# Reading an antibody interface on a toxin-antitoxin repressor

The binder covers a helix with a row of acidic side chains, a neighbouring loop rich in glycine, and a little of the C-terminal tail. This surface belongs to the cytotoxic translational repressor of a toxin-antitoxin stability system from the Terrabacteria group.

Target: MTDRDPEPGSYRPFVAARAPGGRPANKPTYRVLVHRQYLDTWNELVDRVGITSAQQFWEHVATTPGKPPGVGSSTLLRGKHHGPKWPGYSRTIHYEISGAGRIDYQYCNDTKEGERGDAHPVVKILTIDLGSH

Starting antibody Fv: VH: DVQLQESGPSLVKPSQTLSLTCSVTGDSITQSLWSWIRKFPGNRLEYMGYVNYYGDTRYNPSLKSRISITRDTSKNQYYLDLNSVTTEDTATYYCANLIRGYWGQGTLVTVSA VL: DIVLTQSPATLSVTPGNSVSLSCRASQSVNKELHWYQQKSHESPRLLIKYASTLQSGIPSRFSGSGSGTDFTLSINSVETEDFGMYFCQQSLESPKTFGGGTKLEIK

A model of the two together, with the target as the first chain:
């Protein structure tokens, strides 16, 4: 199976991530994207980590991805493999979800990529590794 | 106890739409992700797609626009529609929740003229 | 698509002996590898999820190991009820895929 070539201004290979567990409590201020490789894992997130943990992660990344989370923990990763992957993006942030799982993301407060090309805030979820538990 | 049961026709003619129902008891389909899998003659298994707790769907690209998975939360059922079938679609069809390890007993669907 | 190659295709064993079944992925699936048993005219039964986590109700003679590309399902002291097909399945990358199976049969 082959995908079509990406259109100008697309986020490929990233796609829009839907808020887990129904309507979020707060309106998102970041466009949350997930790497296509992890879309199935994203769509299973509630089953894998529970609705509370999934929603706490969403609230964090959709509103304040660069700040310490109110619940749980995140760590700004240092080292050669965790630098910004795109202009204007943060280093990789490691979010611990449900104790044993991790989600790595980068964010940009003012990117011009995407469908419209206007500057806007974006989170790119790079990897989801929920472990064995 | 969670149980899944497939129902639908056992014989479908080529070019028609194969339509199956999965009835789920013991759990609400709005609380989890539910899948369709098929097993071809010769023991090859193929993951077809899912519907999750929002009603979002994703499908195996090999089935492209032929597949549709829908649900009726009031009946606690979800459905498979596979359009424009050919004899290559002859298989045993299972509904399943892979994360929790629940499977229906399977239903053989034969596609022949 | 990630291809899962199971070997051997058929494994003949005398009850009481131990066996190991192999599953090799065409690229890393981390620990997102699951094992199923399927007997004739039955649905698949989940044995092991995430490479090594034994499922509730599954006898302790079953165990799984591996990560990345190479995975093993082990059955210590095979019992007559264990004969049938065994499949591995990966869930890291879409589409989810299954191996071709190993048939465990009485010697």

Every structure and binding outcome here is computed, not measured. Binder residues carry H: or L: for the heavy or light chain, and target residues have no prefix. Numbering is sequential along each chain. Each candidate is built from the best design so far and compared with it.

## The acidic face of the helix

Q: What is your estimate: does L:S94P improve, impair or maintain binding?

A: It likely impairs binding, so serine stays. In CDR-L3, L:S94 hydrogen-bonds to D40, whereas the proline variant cannot be placed reliably on the target. Proline removes the hydroxyl and constrains the backbone, and either could matter.

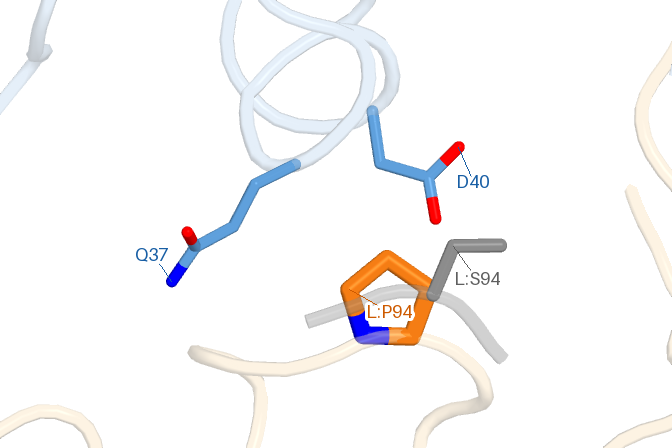
L:S94P near Q37 and D40, with the old side chain gray, the new one orange and target residues blue. In every panel, a dashed line is a polar contact in that particular model; some don't hold up in repeat predictions, and the text doesn't count them.

Q: If you try H:L33V/H:I99V, what outcome do you anticipate?

A: A predicted improvement, and both changes are kept. In CDR-H1, H:V33 gives up packing on N43 but retains E44 and its backbone hydrogen bond to D47. In CDR-H3, H:V99 still lies against E44, D47 and R48. Smaller side chains may fit the helix more comfortably, though neither earns separate credit.

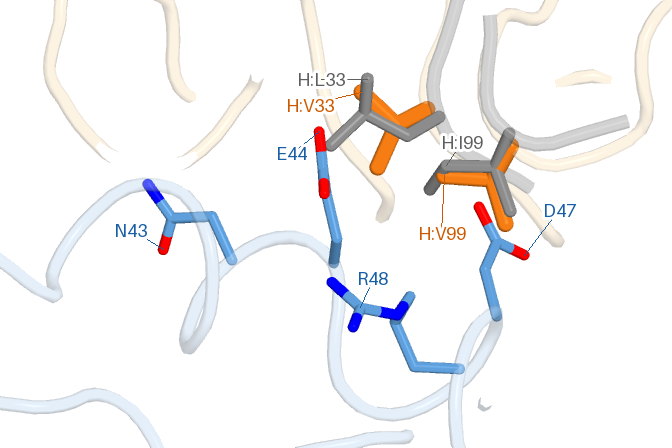
H:L33V/H:I99V beside N43, E44, D47 and R48.

Q: Does the L:K96R candidate hold the target as well as before?

A: Yes, about as well in the prediction. Either residue in this CDR-L3 position forms a salt bridge with E44, suggesting that the positive charge is what counts. With nothing gained, lysine stays.

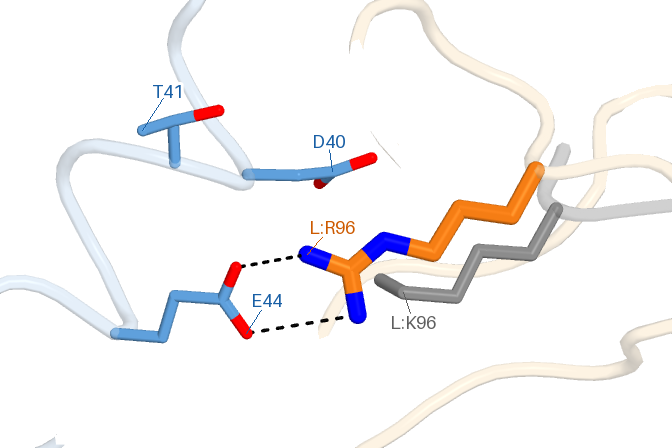
L:K96R beside D40, T41 and E44.

## Where the helix meets the glycine-rich loop

Q: Would H:N52L strengthen the binder's grip?

A: Yes, predicted binding strengthens greatly, making this the best design so far. In CDR-H2, asparagine only grazes N43, while leucine packs against it. The binder also shifts: H:Y53 leaves V46 for P20 and G21, and H:Q31 reaches I51. Even a polar residue such as N43 offers packing surface, and the gain may reflect both this contact and the new pose.

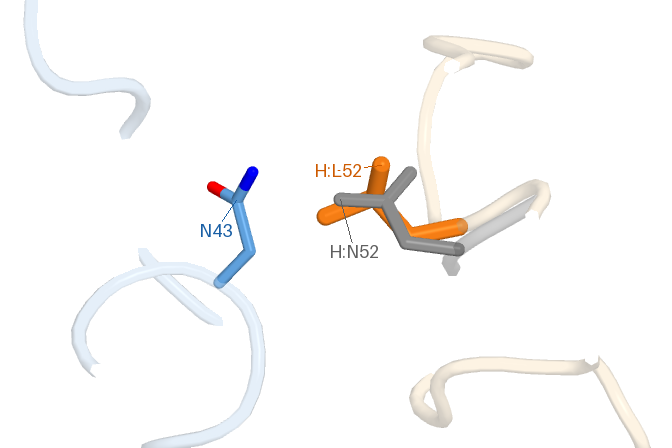
H:N52L beside N43.

Q: Do you expect H:S32T/H:V33I/H:Y53R to improve, impair or maintain binding?

A: It likely impairs binding severely and is dropped. H:T32 preserves the hydrogen bond to D47, but H:I33 loses its backbone bond to that residue. H:R53 gives up the ring's packing on P20 and G21, and the pose shifts, with H:Q31 leaving I51. The blame cannot be pinned on one change.

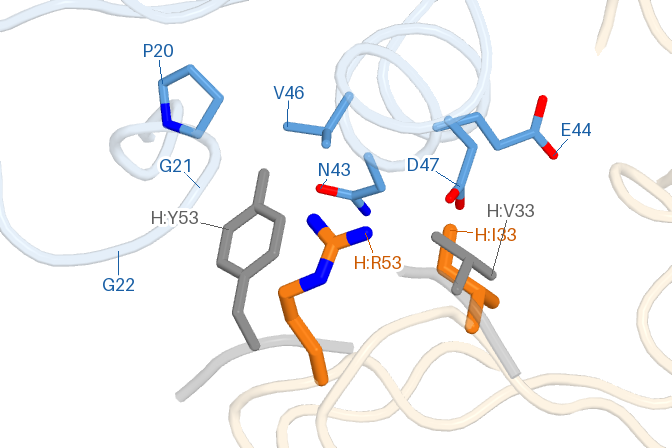
H:V33I/H:Y53R with P20, G21, N43, E44 and D47.

Q: What would you anticipate from H:Y53L/H:Y54V/H:R58F?

A: A steep predicted decline, so none is kept. H:L53 moves from the loop to V46, and H:V54 loses tyrosine's packing on R18 and hydrogen bond to the G22 backbone. H:F58 still packs against L39 but cannot replace the salt bridge to D40. These hydrophobic substitutes seem poorly suited to the polar groups facing CDR-H2.

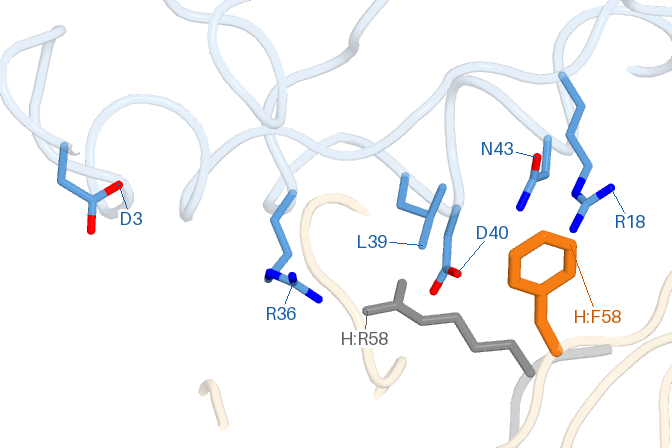
H:R58F with R36, L39, D40 and N43.

## The rim and the light chain

Q: Does H:Y53R/L:E32G/L:L92V hold on as well as the best design so far?

A: No, its modelled hold is much weaker, and it is set aside. H:R53 again loses the packing on P20 and G21, and H:Q31 loses I51. The two light-chain positions make little or no contact before or after, so the visible losses lie in the heavy chain, although glycine could also loosen CDR-L1.

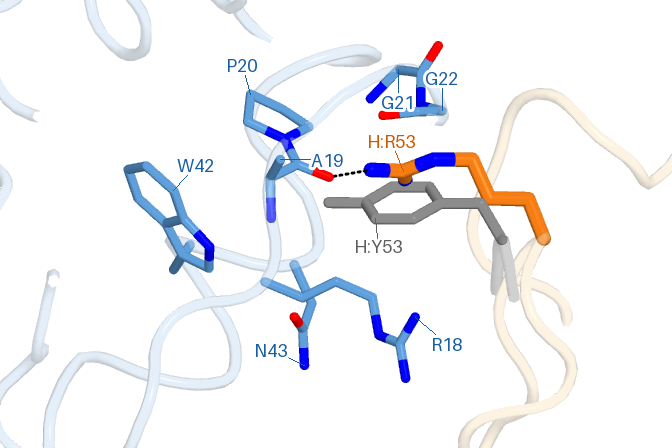
H:Y53R beside the R18 to G22 loop, W42 and N43.

Q: Would H:Q31F/L:L92F/L:E93F tighten the grip?

A: Yes, computed binding strengthens, and all three changes carry forward. H:F31 covers G21 and I51, as glutamine does, but a ring plausibly suits that nonpolar patch better. In CDR-L3, L:F92 turns a glancing contact with Q37 into packing and a hydrogen bond from its own backbone. L:F93 merely brushes Q37.

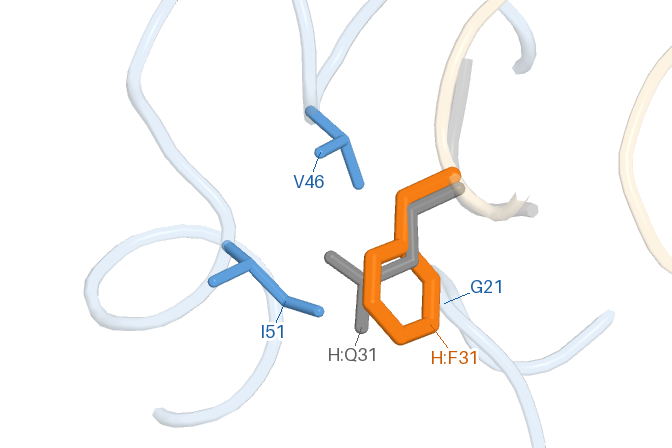
H:Q31F beside G21, V46 and I51.

## The CDR-H2 tyrosines

Q: Is H:Y50T/H:Y54T/L:F93A likely to improve, impair or maintain binding?

A: It likely impairs binding greatly and is discarded. H:T50 loses the hydrogen bonds to D40 and N43. H:T54 still meets R18 but no longer bonds to the backbone of A19 and G22. Threonine has a hydroxyl, but apparently lacks the reach to use it here. L:A93 forfeits only a faint contact.

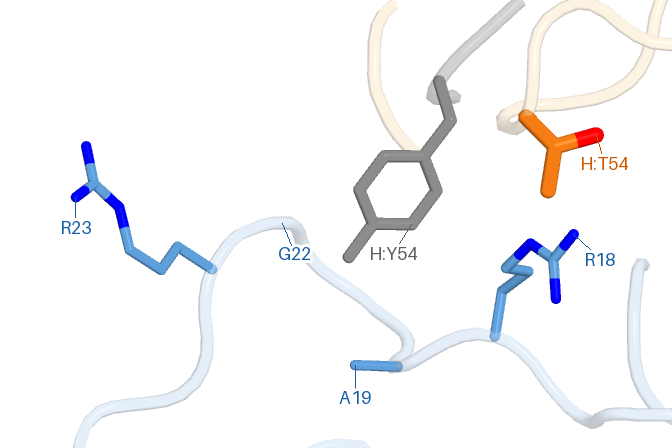
H:Y54T with R18, A19, G22 and R23.

Q: If you try H:Y53R/L:T53S, what happens to binding?

A: Essentially no change is predicted, and the pair is not adopted. This time H:R53 packs against A19 and P20 and hydrogen-bonds to the backbone of R18, A19, P20 and N43, perhaps compensating for the lost ring. L:S53, like threonine, just skims S132. Both the background and the accompanying changes differ from the earlier H:Y53R candidates, so arginine needs judging in context.

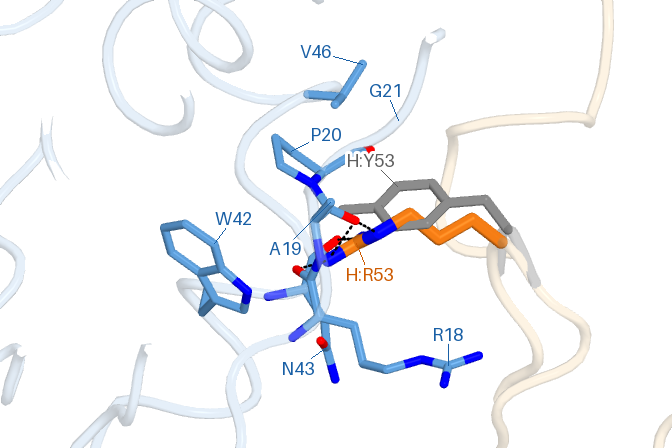
H:Y53R with R18, A19, P20, G21 and N43.

Q: Does the H:Y50H candidate still hold the target as well?

A: No, it is predicted to hold less well, so tyrosine stays. Histidine scarcely reaches D40, and the hydrogen bonds to D40 and N43 disappear. This lone change suggests that a polar ring is not enough without tyrosine's length and hydroxyl.

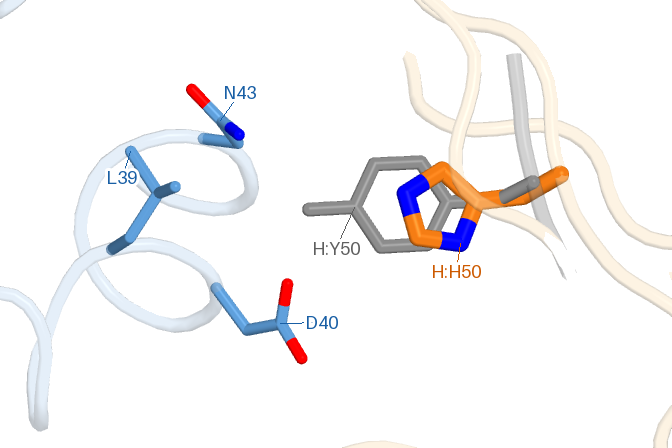
H:Y50H beside L39, D40 and N43.

## The two ends of the helix

Q: Would H:R100Y/L:T53L strengthen the grip?

A: No, the expected grip is far weaker, and neither change is kept. Tyrosine cannot supply the salt bridge from CDR-H3 to D47, a likelier cause than the change at L:T53, which hardly meets the target. The candidate has no dependable pose, so its new contacts are unknown.

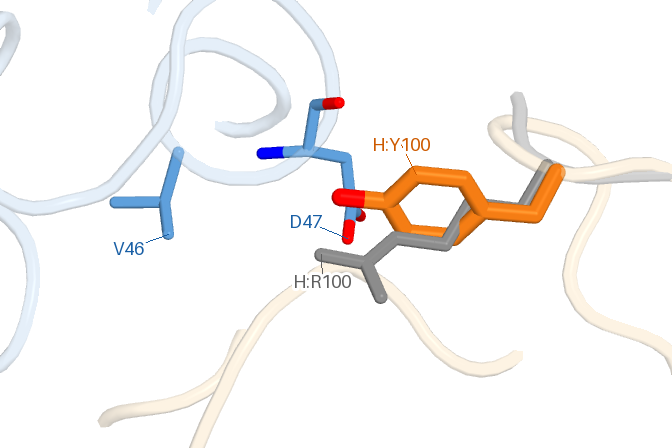
H:R100Y near V46 and D47, with the candidate overlaid on the earlier design's pose.

Q: By your estimate, does L:F93S improve, impair or maintain binding?

A: It likely maintains binding, and phenylalanine stays. Serine loses only a light touch on Q37. This ring therefore seems to contribute little to the earlier gain from three phenylalanines.

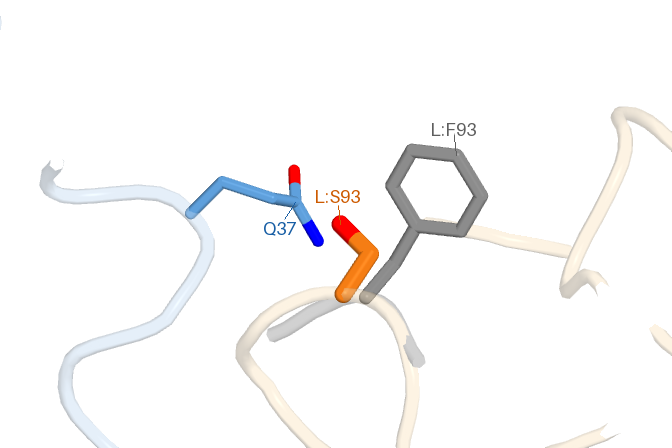
L:F93S beside Q37.

Q: What outcome do you anticipate for H:F31S/L:F92L?

A: A large predicted decline, so both rings remain. H:S31 no longer covers G21 and I51, while L:L92 loses the packing and backbone hydrogen bond with Q37. At least one ring appears important, but the paired changes cannot tell us which.

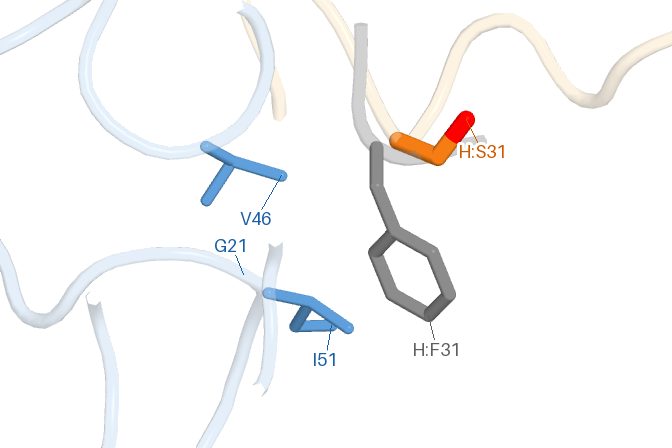
H:F31S with G21, V46 and I51.

## What this surface asks of a binder

The best design overall carries H:Q31F/H:L33V/H:N52L/H:I99V/L:L92F/L:E93F. Its interface is modelled with confidence, and it is predicted to bind far better than the start.

Final design: VH: DVQLQESGPSLVKPSQTLSLTCSVTGDSITFSVWSWIRKFPGNRLEYMGYVLYYGDTRYNPSLKSRISITRDTSKNQYYLDLNSVTTEDTATYYCANLVRGYWGQGTLVTVSA VL: DIVLTQSPATLSVTPGNSVSLSCRASQSVNKELHWYQQKSHESPRLLIKYASTLQSGIPSRFSGSGSGTDFTLSINSVETEDFGMYFCQQSFFSPKTFGGGTKLEIK

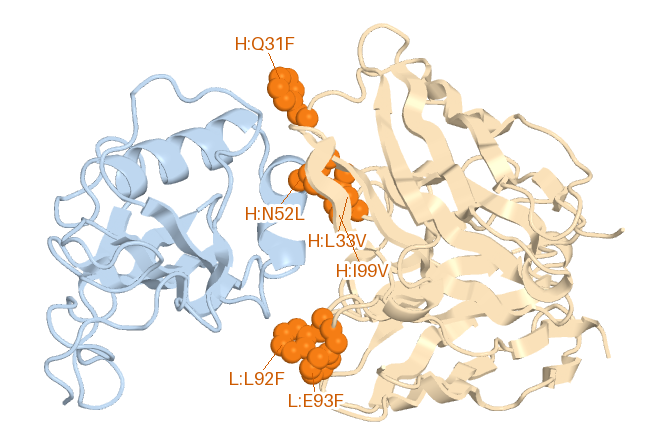
The final complex, with the target pale blue, the binder pale orange and side chains that differ from the start as orange spheres.

Along the helix, the predictions favor positive charges facing the acids: H:R58 at D40, H:R100 at D47, and lysine or arginine at L:96 facing E44. Among these they favor compact valines at H:33 and H:99, leucine at H:52 against N43, and tyrosine at H:50 reaching D40 and N43.

At the glycine-rich loop, they favor side chains that can pack and reach the backbone, as H:Y54 does, with tyrosine the safer choice at H:53. At the edges, they favor phenylalanines at H:31 and L:92, taken together, while L:93 tolerates a small polar residue.

They argue against proline at L:94, a shorter residue at H:50, and combinations that shrink H:Y54 or remove the arginines paired with the helix.